# Antibody substitutions against a bacterial DUF4170 protein

The target is a bacterial DUF4170 domain-containing protein.

Target sequence: MTRYWVVGGEYQDTQFDQPAPGTAVRRFGPYDSREDAKAKWQELAWSTVDNAHARFRIEAEKDQSPQSFWVVGGSYRDTSFREPASGKEQWFGPFESYDEAKAEWQKRAWATVDDAMSRFRIEILNGTERPKGA

Starting antibody Fv, numbered sequentially along each chain: VH: QVQLQQSGAELMKPGASVKISCKSTGYTSSYDTIEWIKQRPGHGLEWIGEIIPAFSFANYNEKFKGKATFTADTSSNTAYMQLSSLTFEDSAVYYCARVGQTRTPGLMDYWGQGTSVTVSS VL: DIVMTQSPSSLSASLGGRVTITCKASQDIERYLGWYQHRPGKGPRLLIHYGSRLHPGIPSRFSGGGSGRDYSFNISNLEPEDIATYYCLQVNKGNTFGGGTKLEIK

Predicted complex (target, then binder):
């Protein structure tokens, strides 16, 4: 599936190769269609129409690597779910499909439903990315 | 407290496209799945599909592939559904809902108010 | 795909009475099922989750039960506010709503 981004910002001059001092290139998205990315591009173009140093473009994202799906979480120190109780989050997987990961997520979420400090989420990694602590 | 605010009613012509928004406020996360549901007049609720905003990962009911497209803007906590090539059968109230993660895993615990789409020539 | 067959499609009962609504799944859904109330002009409201657990803030006159493929939902001591359409939702594999049950109170 091709995803799209709107990329740009304010540049140092009208050659549009270096960001203005104190700024960085901005990225908006991803969008699942070129039409949605174009709508955002038009919004940004109009909001900066009076700035000759502002420029945005649409980039198609190439997804050349297979995705892997993971169930991530466990027990946390409190209900902010930021600090794992054991020092690291648990990673279960990889799963080749979303359906397999969701089934695992559902099982674990319900197994811990009475523990207010437990939470699980689905993580999606691209290519050969390795989960931290797996 | 979680709230989902949907965009207003739409009157559309056949063949057009429409984009419905669903803004989340309160305790929200881009990892929270957003569900989309259709209800035609005189009909029950029908699941369209879902999106995980953090990854822009959409999962569609096969019946709605090619009809519905989901996107999200995590910076504004807003999910979108676009319906393409509108027909009279697309006239319905459309809901967004959030999936519960801790107390009601997998179930839709908070719902938007609904967006009416009417397709008329 | 999991099919949910909800019965009955409509029913009428007296104030203070009791009603039962059933959902049958085409396969075992492991109690990953909720019951929803949908009043006209409002978004649906979750009443029961995991087949039988009462959602916080929901009166105890609402109850649910069952396992495997067969699930039931009960309302006792019917009140005027209970006029609504009720739906089951399975979330074990994909998401599938039952056909709904329109409740009228005489």
């Amino acid at each position: 599936m091709t995803r799209y981004w709107v990329v740009g910002g304010e540049y140092q001059d009208t050659q549009f190769d270096q960001p203005a001092p104190g700024t960085a290139v901005r990225r908006f998205g991803p969008y699942d269609s070129r039409e949605d990315a174009k709508a955002k591009w038009q919004e940004l173009a109009w909001s900066t129409v009076d700035n000759a140093h502002a420029r945005f473009r649409i980039e198609a994202e190439k997804d050349q690597s297979p995705q892997s799906f993971w169930v991530v979480g466990g027990s946390y120190r409190d209900t902010s779910f930021r600090e794992p109780a054991s020092g690291k989050e648990q990673w279960f997987g990889p799963f080749e499909s979303y359906d397999e990961a969701k089934a695992e997520w559902q099982k674990r979420a319900w197994a811990t439903v009475d523990d207010a400090m437990s939470r699980f989420r689905i993580e999606i990694l691209n290519g050969t990315e390795r989960p931290k602590g797996a | 407290q979680v709230q989902l605010q949907q965009s207003g009613a739409e009157l559309m012509k056949p063949g057009a496209s429409v984009k419905i928004s669903c803004k989340s406020t309160g305790y929200t996360s881009s990892y929270d799945t957003i569900e989309w549901i259709k209800q035609r007049p005189g009909h029950g609720l029908e699941w369209i599909g879902e999106i995980i905003p953090a990854f822009s990962f959409a999962n569609y009911n096969e019946k709605f592939k090619g009809k519905a497209t989901f996107t999200a803007d995590t910076s504004s906590n807003t999910a979108y559904m676009q319906l393409s090539s509108l027909t009279f059968e697309d006239s319905a109230v459309y809901y967004c809902a959030r999936v519960g993660q801790t107390r009601t895993p997998g179930l839709m615990d908070y719902w938007g108010q609904g967006t009416s789409v009417t397709v008329s020539s | 795909d999991i099919v949910m067959t909800q019965s009955p499609s409509s029913l009428s009962a007296s104030l203070g009475g009791r009603v039962t609504i059933t959902c049958k799944a085409s396969q075992d859904i492991e109690r990953y099922l909720g019951w929803y109330q949908h009043r006209p002009g409002k978004g649906p409201r979750l009443l029961i989750h995991y087949g039988s657990r009462l959602h916080p803030g929901i009166p105890s006159r609402f109850s649910g039960g069952g396992s495997g493929r067969d699930y039931s939902f009960n309302i006792s001591n019917l009140e005027p506010e209970d006029i609504a359409t009720y739906y089951c939702l399975q979330v074990n594999k994909g998401n599938t709503f039952g056909g709904g049950t329109k409740l009228e109170i005489k």

Every structure and binding effect described here is a computed prediction, and none has been measured.

## Around the target's Glu123 and Trp110

The first mutant pairs heavy-chain p.Tyr31Lys with light-chain p.Tyr50His. Tyr31 lies against the target's Arg121 and Glu123, hydrogen-bonding to the latter, while Tyr50 rests on target Trp110. Predicted affinity is essentially unaltered, so the starting design remains the baseline. The lysine forms a salt bridge with Glu123 but brings positive charge close to Arg121, and the two effects may cancel. The histidine keeps the Trp110 contact.

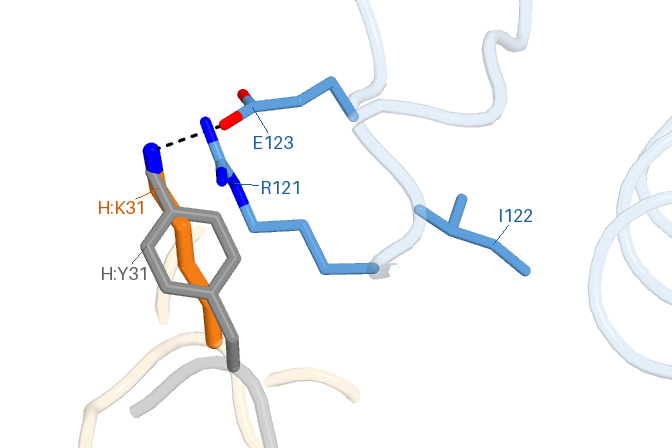
Heavy-chain p.Tyr31Lys beside target Arg121, Ile122 and Glu123, with the old side chain in gray, the new one in orange and target residues in blue. The close-ups each come from a single predicted structure, whose polar contacts are dashed; a bond that most other predictions lack is treated as absent in the text.

Light-chain p.Tyr32Phe removes the hydroxyl from a CDR-L1 ring that contacts Gln106 and Trp110 on a target helix. If it is introduced, the predicted verdict is little change, and the baseline stays. Phenylalanine keeps both contacts, suggesting that the hydroxyl adds little. Elsewhere, the light-chain Val91 backbone gains a hydrogen bond to Gln106, and heavy-chain Asp32 loses its salt bridge to target Arg119.

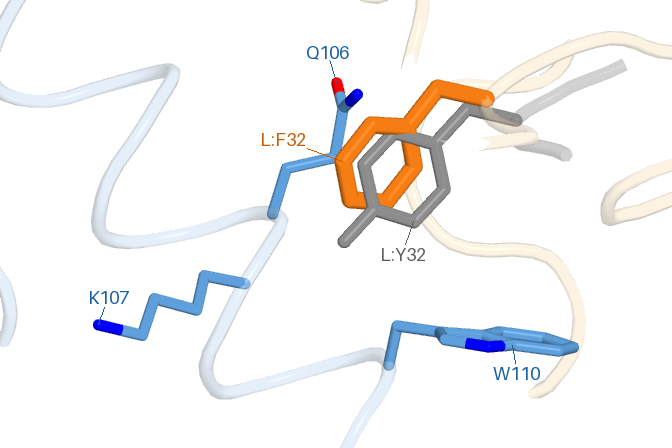
Light-chain p.Tyr32Phe with target Gln106, Lys107 and Trp110.

Next, heavy-chain p.Gln101Glu joins light-chain p.Tyr50Lys. The glutamine sits against target Arg119, and the tyrosine against Trp110. Modelled target engagement is comparable to the baseline, and neither substitution is kept. Glu101 pairs with Arg119 and touches target Trp105, Lys50 still meets Trp110, and the Val91 backbone bond reappears. The new salt bridge may do little more than repay the cost of taking its charges out of water.

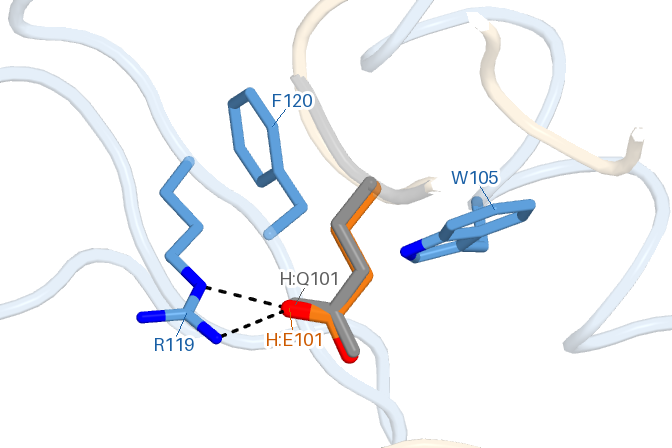
Heavy-chain p.Gln101Glu with target Trp105, Arg119 and Phe120.

## The surface near target Tyr98

Heavy-chain p.Ile52Trp and light-chain p.Asn95Trp enlarge two residues: Ile52 grazes the target's Tyr98 and Ile122, and Asn95 just reaches its Lys102. The pair is worth a look because it severely impairs predicted binding, and it is dropped. No reliable pose emerges, so there are no new contacts to read. One or both tryptophans may be too bulky for the space.

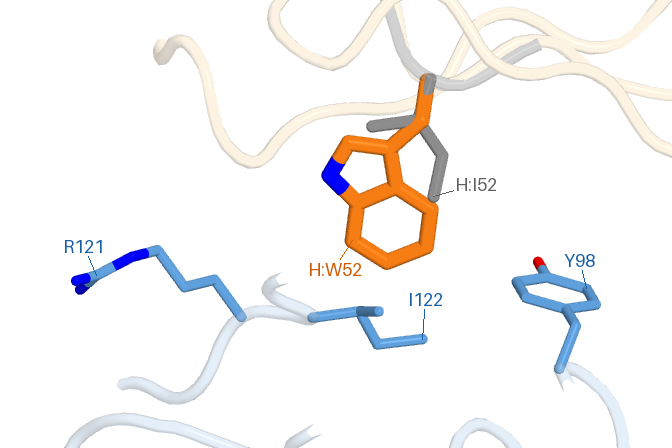
Heavy-chain p.Ile52Trp, overlaid on the earlier design's pose, with target Tyr98, Arg121 and Ile122.

Heavy-chain p.Glu50Leu/p.Ile52Thr changes that isoleucine again, along with a glutamate that contacts and hydrogen-bonds to Tyr98 and forms a salt bridge with Lys102. This mutant is predicted to be affinity-reducing and is set aside. Its pose is also uncertain. Leucine can make neither of the glutamate's polar bonds, which is a plausible cause, but the smaller, more polar threonine could share the blame.

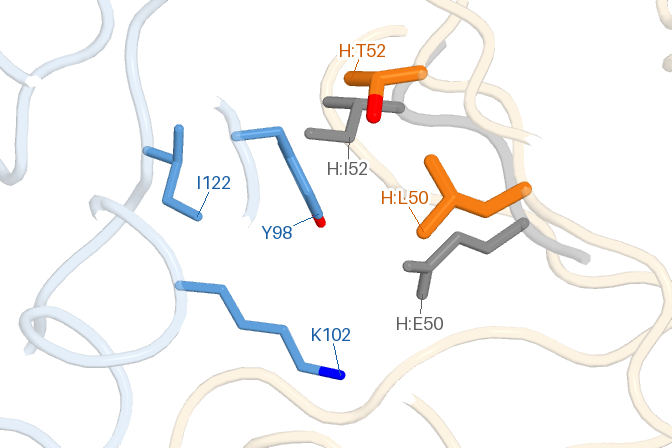
Heavy-chain p.Glu50Leu/p.Ile52Thr with target Tyr98, Lys102 and Ile122.

## CDR-H3 and its neighbours

Heavy-chain p.Asp32Thr/p.Thr104Trp replaces the salt-bridge partner of target Arg119 and a CDR-H3 residue that brushes Trp110. The combination is binding-neutral in the model and is not retained. Thr32 finds no lasting contact, and Trp104 only skims target Trp110 and Val113. The heavy-chain Tyr31 hydrogen bond and the light-chain His49 contact with Trp110 also disappear. The Asp32 salt bridge again looks dispensable.

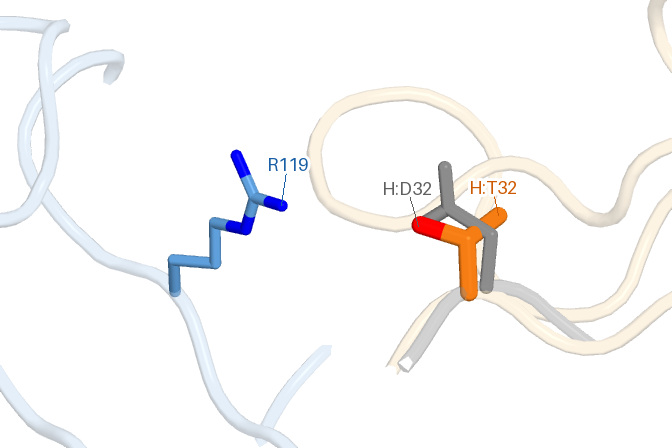
Heavy-chain p.Asp32Thr with target Arg119.

Heavy-chain p.Gln101Met comes with light-chain p.Val91Ile, changing the glutamine against Arg119 and a CDR-L3 valine at the fringe of Gln106. Predicted affinity is improved, and this mutant becomes the baseline. Met101 contacts both Arg119 and Arg121, and the Ile91 backbone hydrogen-bonds to Gln106, while the Asp32 salt bridge is lost. A flexible, nonpolar methionine probably suits the arginines' hydrocarbon stems. The backbone bond has already appeared without benefit, though the two substitutions' contributions cannot be separated.

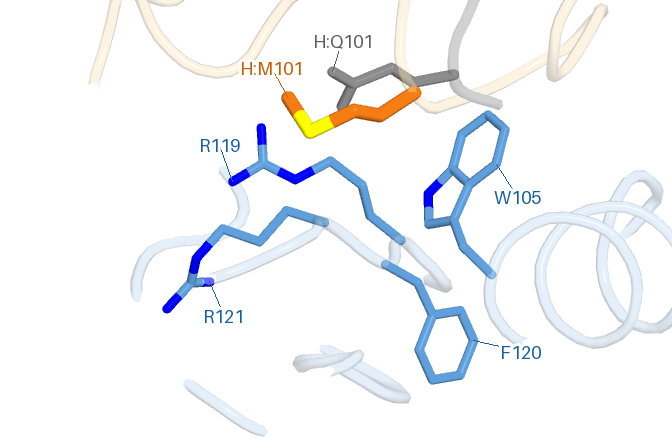
Heavy-chain p.Gln101Met with target Trp105, Arg119, Phe120 and Arg121.

Heavy-chain p.Pro105Trp is combined with light-chain p.Tyr32Asp. The proline nestles against the target's Trp105, Ala109 and Trp110, with a backbone hydrogen bond to Trp110, and the tyrosine covers Gln106 and Trp110. With both introduced, the predicted verdict is impairment, and the baseline stands. The new tryptophan touches Ala109, Trp110 and Val113 and bonds to the Ala109 backbone, but gives up target Trp105 and the original hydrogen bond. Light-chain Arg53 picks up Val113, while the new aspartate holds nothing steadily. Losing either the compact proline or the aromatic ring could explain the decline.

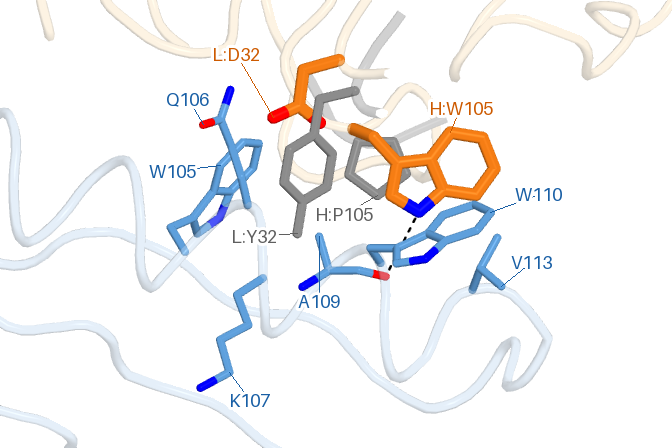
Heavy-chain p.Pro105Trp and light-chain p.Tyr32Asp with target Trp105, Gln106, Ala109, Trp110 and Val113.

Heavy-chain p.Phe55Tyr/p.Thr104Gly alters a CDR-H2 ring lying on Glu123 and Ile124 of a target strand, plus the threonine near Trp110. Modelled engagement falls below the baseline, so the pair is discarded. Tyr55 keeps its packing and adds a hydrogen bond to Glu123, but heavy-chain Tyr31 loses its hold on that glutamate and Met101 leaves Arg121. The two tyrosines may compete for one partner, or Gly104, still only grazing Trp110, may loosen CDR-H3.

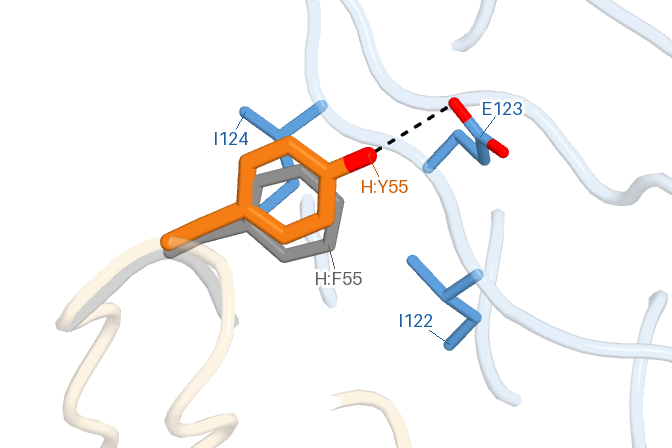
Heavy-chain p.Phe55Tyr with target Ile122, Glu123 and Ile124.

Heavy-chain p.Leu107Phe changes a CDR-H3 residue that has no consistent contact with the target. It is worth a look because it improves predicted binding on its own, and it joins the baseline. The phenylalanine reaches Trp110, which heavy-chain Pro105 and several light-chain rings already surround. Its larger, flat side chain likely covers tryptophan surface that leucine leaves open.

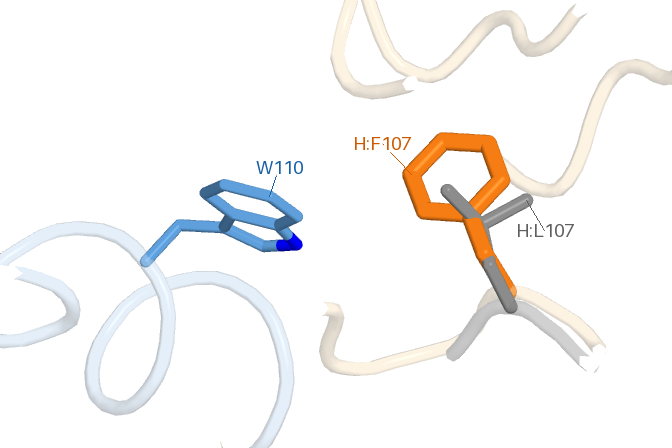
Heavy-chain p.Leu107Phe with target Trp110.

## CDR-H2 and the loop at target Asp114

Heavy-chain p.Phe57His swaps the ring that sits among the target's Phe69, Tyr98 and Ile124. The model classifies it as affinity-reducing, and phenylalanine stays. Histidine touches the same three residues, so the difference probably lies in chemistry: a smaller, polar ring is a poorer match for this hydrophobic patch.

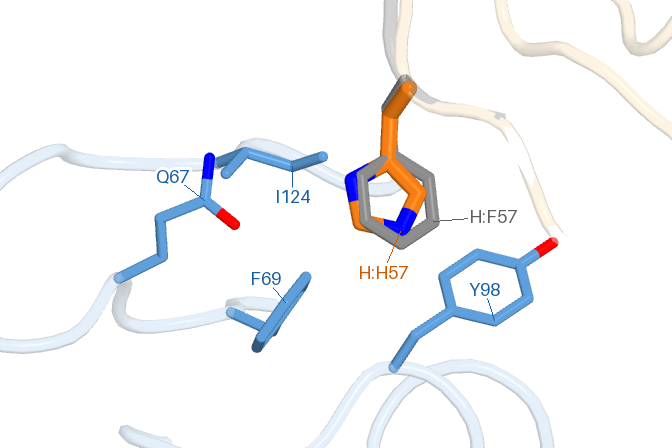
Heavy-chain p.Phe57His with target Gln67, Phe69, Tyr98 and Ile124.

Heavy-chain p.Gly100Ile is paired with light-chain p.Arg53Met. The glycine lightly touches target Trp105, while the arginine lies on Trp110 and forms a salt bridge with target Asp114. Together they are a large predicted loss for binding, and neither is kept. Met53 retains Trp110 but cannot pair with Asp114, and Ile100 makes no stable contact. Three heavy-chain contacts also vanish: Tyr31 packing with Glu123, Ile52 with Tyr98, and Met101 with Arg121. A branched side chain in place of glycine may distort CDR-H3, and the missing charge could also matter.

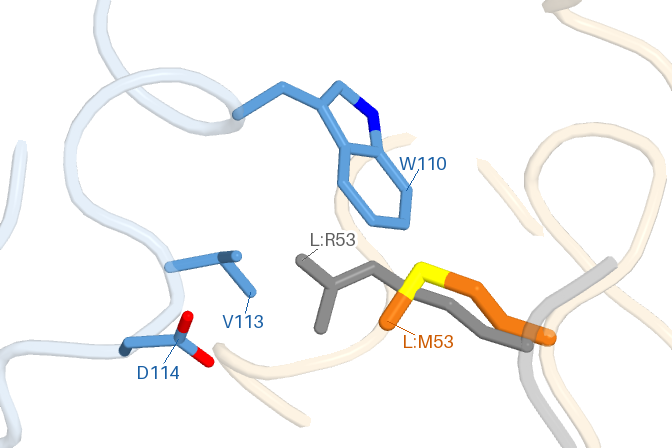
Light-chain p.Arg53Met with target Trp110, Val113 and Asp114.

Heavy-chain p.Ile52Met/p.Phe55His revisits two CDR-H2 positions. In the current baseline, Ile52 rests on Tyr98, and Phe55 on Glu123 and Ile124. Computed affinity is improved, and both substitutions enter the baseline. Met52 shifts to target Ile122, while His55 preserves the ring's packing and hydrogen-bonds to Glu123 and the Ile124 backbone. Heavy-chain Met101 gains target Trp105, and Glu50 loses its hydrogen bond to Tyr98.

Tyrosine at position 55 also bonds to Glu123, so that bond alone is an unlikely explanation. Histidine's extra backbone bond may be the difference, or methionine may adapt to this surface better than tryptophan or threonine.

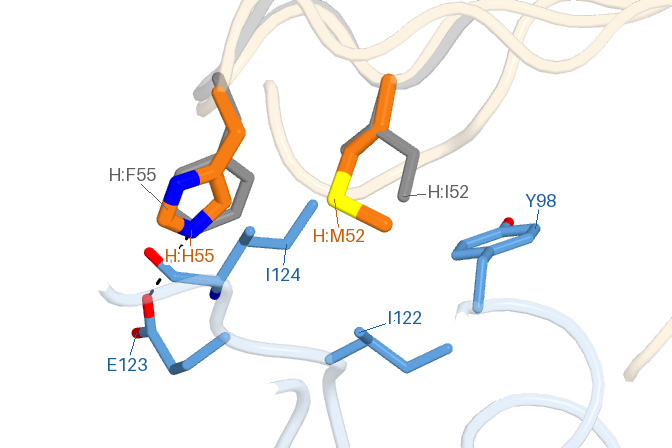
Heavy-chain p.Ile52Met/p.Phe55His, with the old binder overlaid on the new pose, beside target Tyr98, Ile122, Glu123 and Ile124.

## Along the helix from Tyr98 to Trp110

Heavy-chain p.Asn59Ile/p.Met101Tyr replaces an asparagine against Tyr98 and the methionine spanning target Trp105, Arg119 and Arg121. If the pair is introduced, the predicted verdict is severe impairment, leaving the baseline as it is. Ile59 still meets Tyr98, and Glu50 regains its hydrogen bond there. Tyr101 contacts Trp105, Ala109, Arg119 and Phe120 and bonds to the Phe120 backbone. However, it abandons Arg121, and heavy-chain Thr102 slips off Arg119. A rigid ring may crowd this site, but the contacts do not readily explain so large a drop, and Ile59 could contribute.

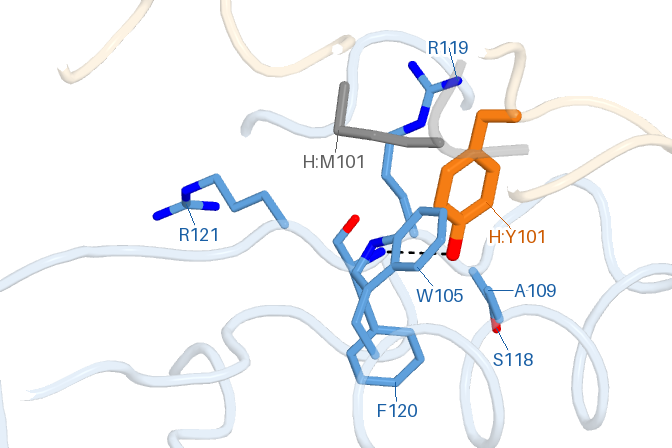
Heavy-chain p.Met101Tyr with target Trp105, Ala109, Arg119, Phe120 and Arg121.

Heavy-chain p.Arg103Glu/p.Thr104Ser reverses the charge of a residue skimming Trp110 and Val113 and trims the neighbouring threonine at the edge of Trp110. Predicted engagement is comparable to the baseline, which is retained. Both new side chains remain peripheral, probably explaining why even a charge reversal matters so little.

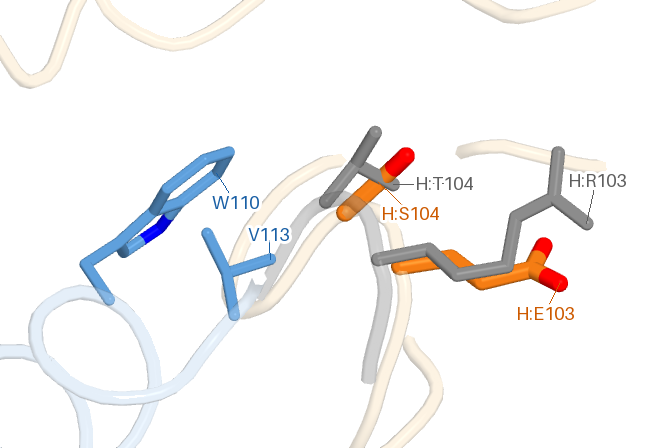
Heavy-chain p.Arg103Glu/p.Thr104Ser with target Trp110 and Val113.

## What this target wants

The best design carries heavy-chain p.Ile52Met/p.Phe55His/p.Gln101Met/p.Leu107Phe and light-chain p.Val91Ile. Its predicted binding is far better than that of the starting antibody, and its interface is modelled with confidence.

Final sequence: VH: QVQLQQSGAELMKPGASVKISCKSTGYTSSYDTIEWIKQRPGHGLEWIGEIMPAHSFANYNEKFKGKATFTADTSSNTAYMQLSSLTFEDSAVYYCARVGMTRTPGFMDYWGQGTSVTVSS VL: DIVMTQSPSSLSASLGGRVTITCKASQDIERYLGWYQHRPGKGPRLLIHYGSRLHPGIPSRFSGGGSGRDYSFNISNLEPEDIATYYCLQINKGNTFGGGTKLEIK

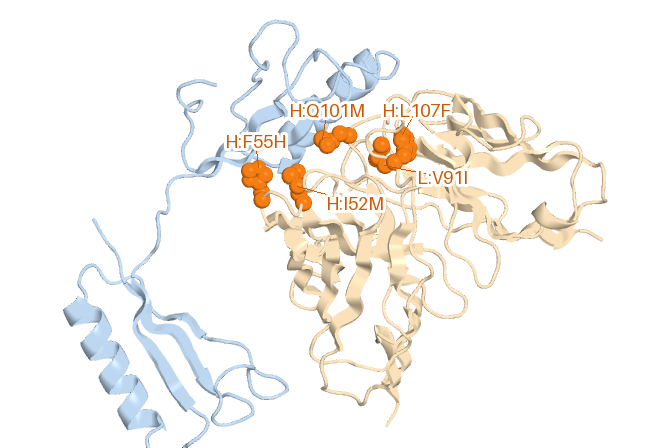
The final complex, with the target in pale blue, the binder in pale orange and side chains that differ from the start as orange spheres.

The predictions favor rings around target Trp110: heavy-chain Pro105 and Phe107, with light-chain Tyr32, His49 and Tyr50, although position 50 tolerates other residues. They also favor a hydrophobic ring at heavy-chain position 57, against Phe69, Tyr98 and Ile124. Phe107 and Phe57 have the cleanest support, since each is tested through a single substitution.

With less certainty, they favor flexible methionines at heavy-chain position 52, against Ile122, and position 101, across Trp105, Arg119 and Arg121. Heavy-chain His55 suits the polar groups of Glu123 and the Ile124 backbone, while light-chain Ile91 packs against Gln106. Two existing salt bridges look worth preserving: heavy-chain Glu50 with target Lys102, and light-chain Arg53 with target Asp114.

The predictions argue against a polar ring at heavy-chain position 57. Added bulk at heavy-chain positions 52, 100, 101 and 105 or light-chain position 95 also calls for caution, though that evidence comes from paired substitutions. New salt bridges to Arg119 or Glu123 bring no clear predicted gain, and extra contacts are no guarantee of one when existing packing is displaced.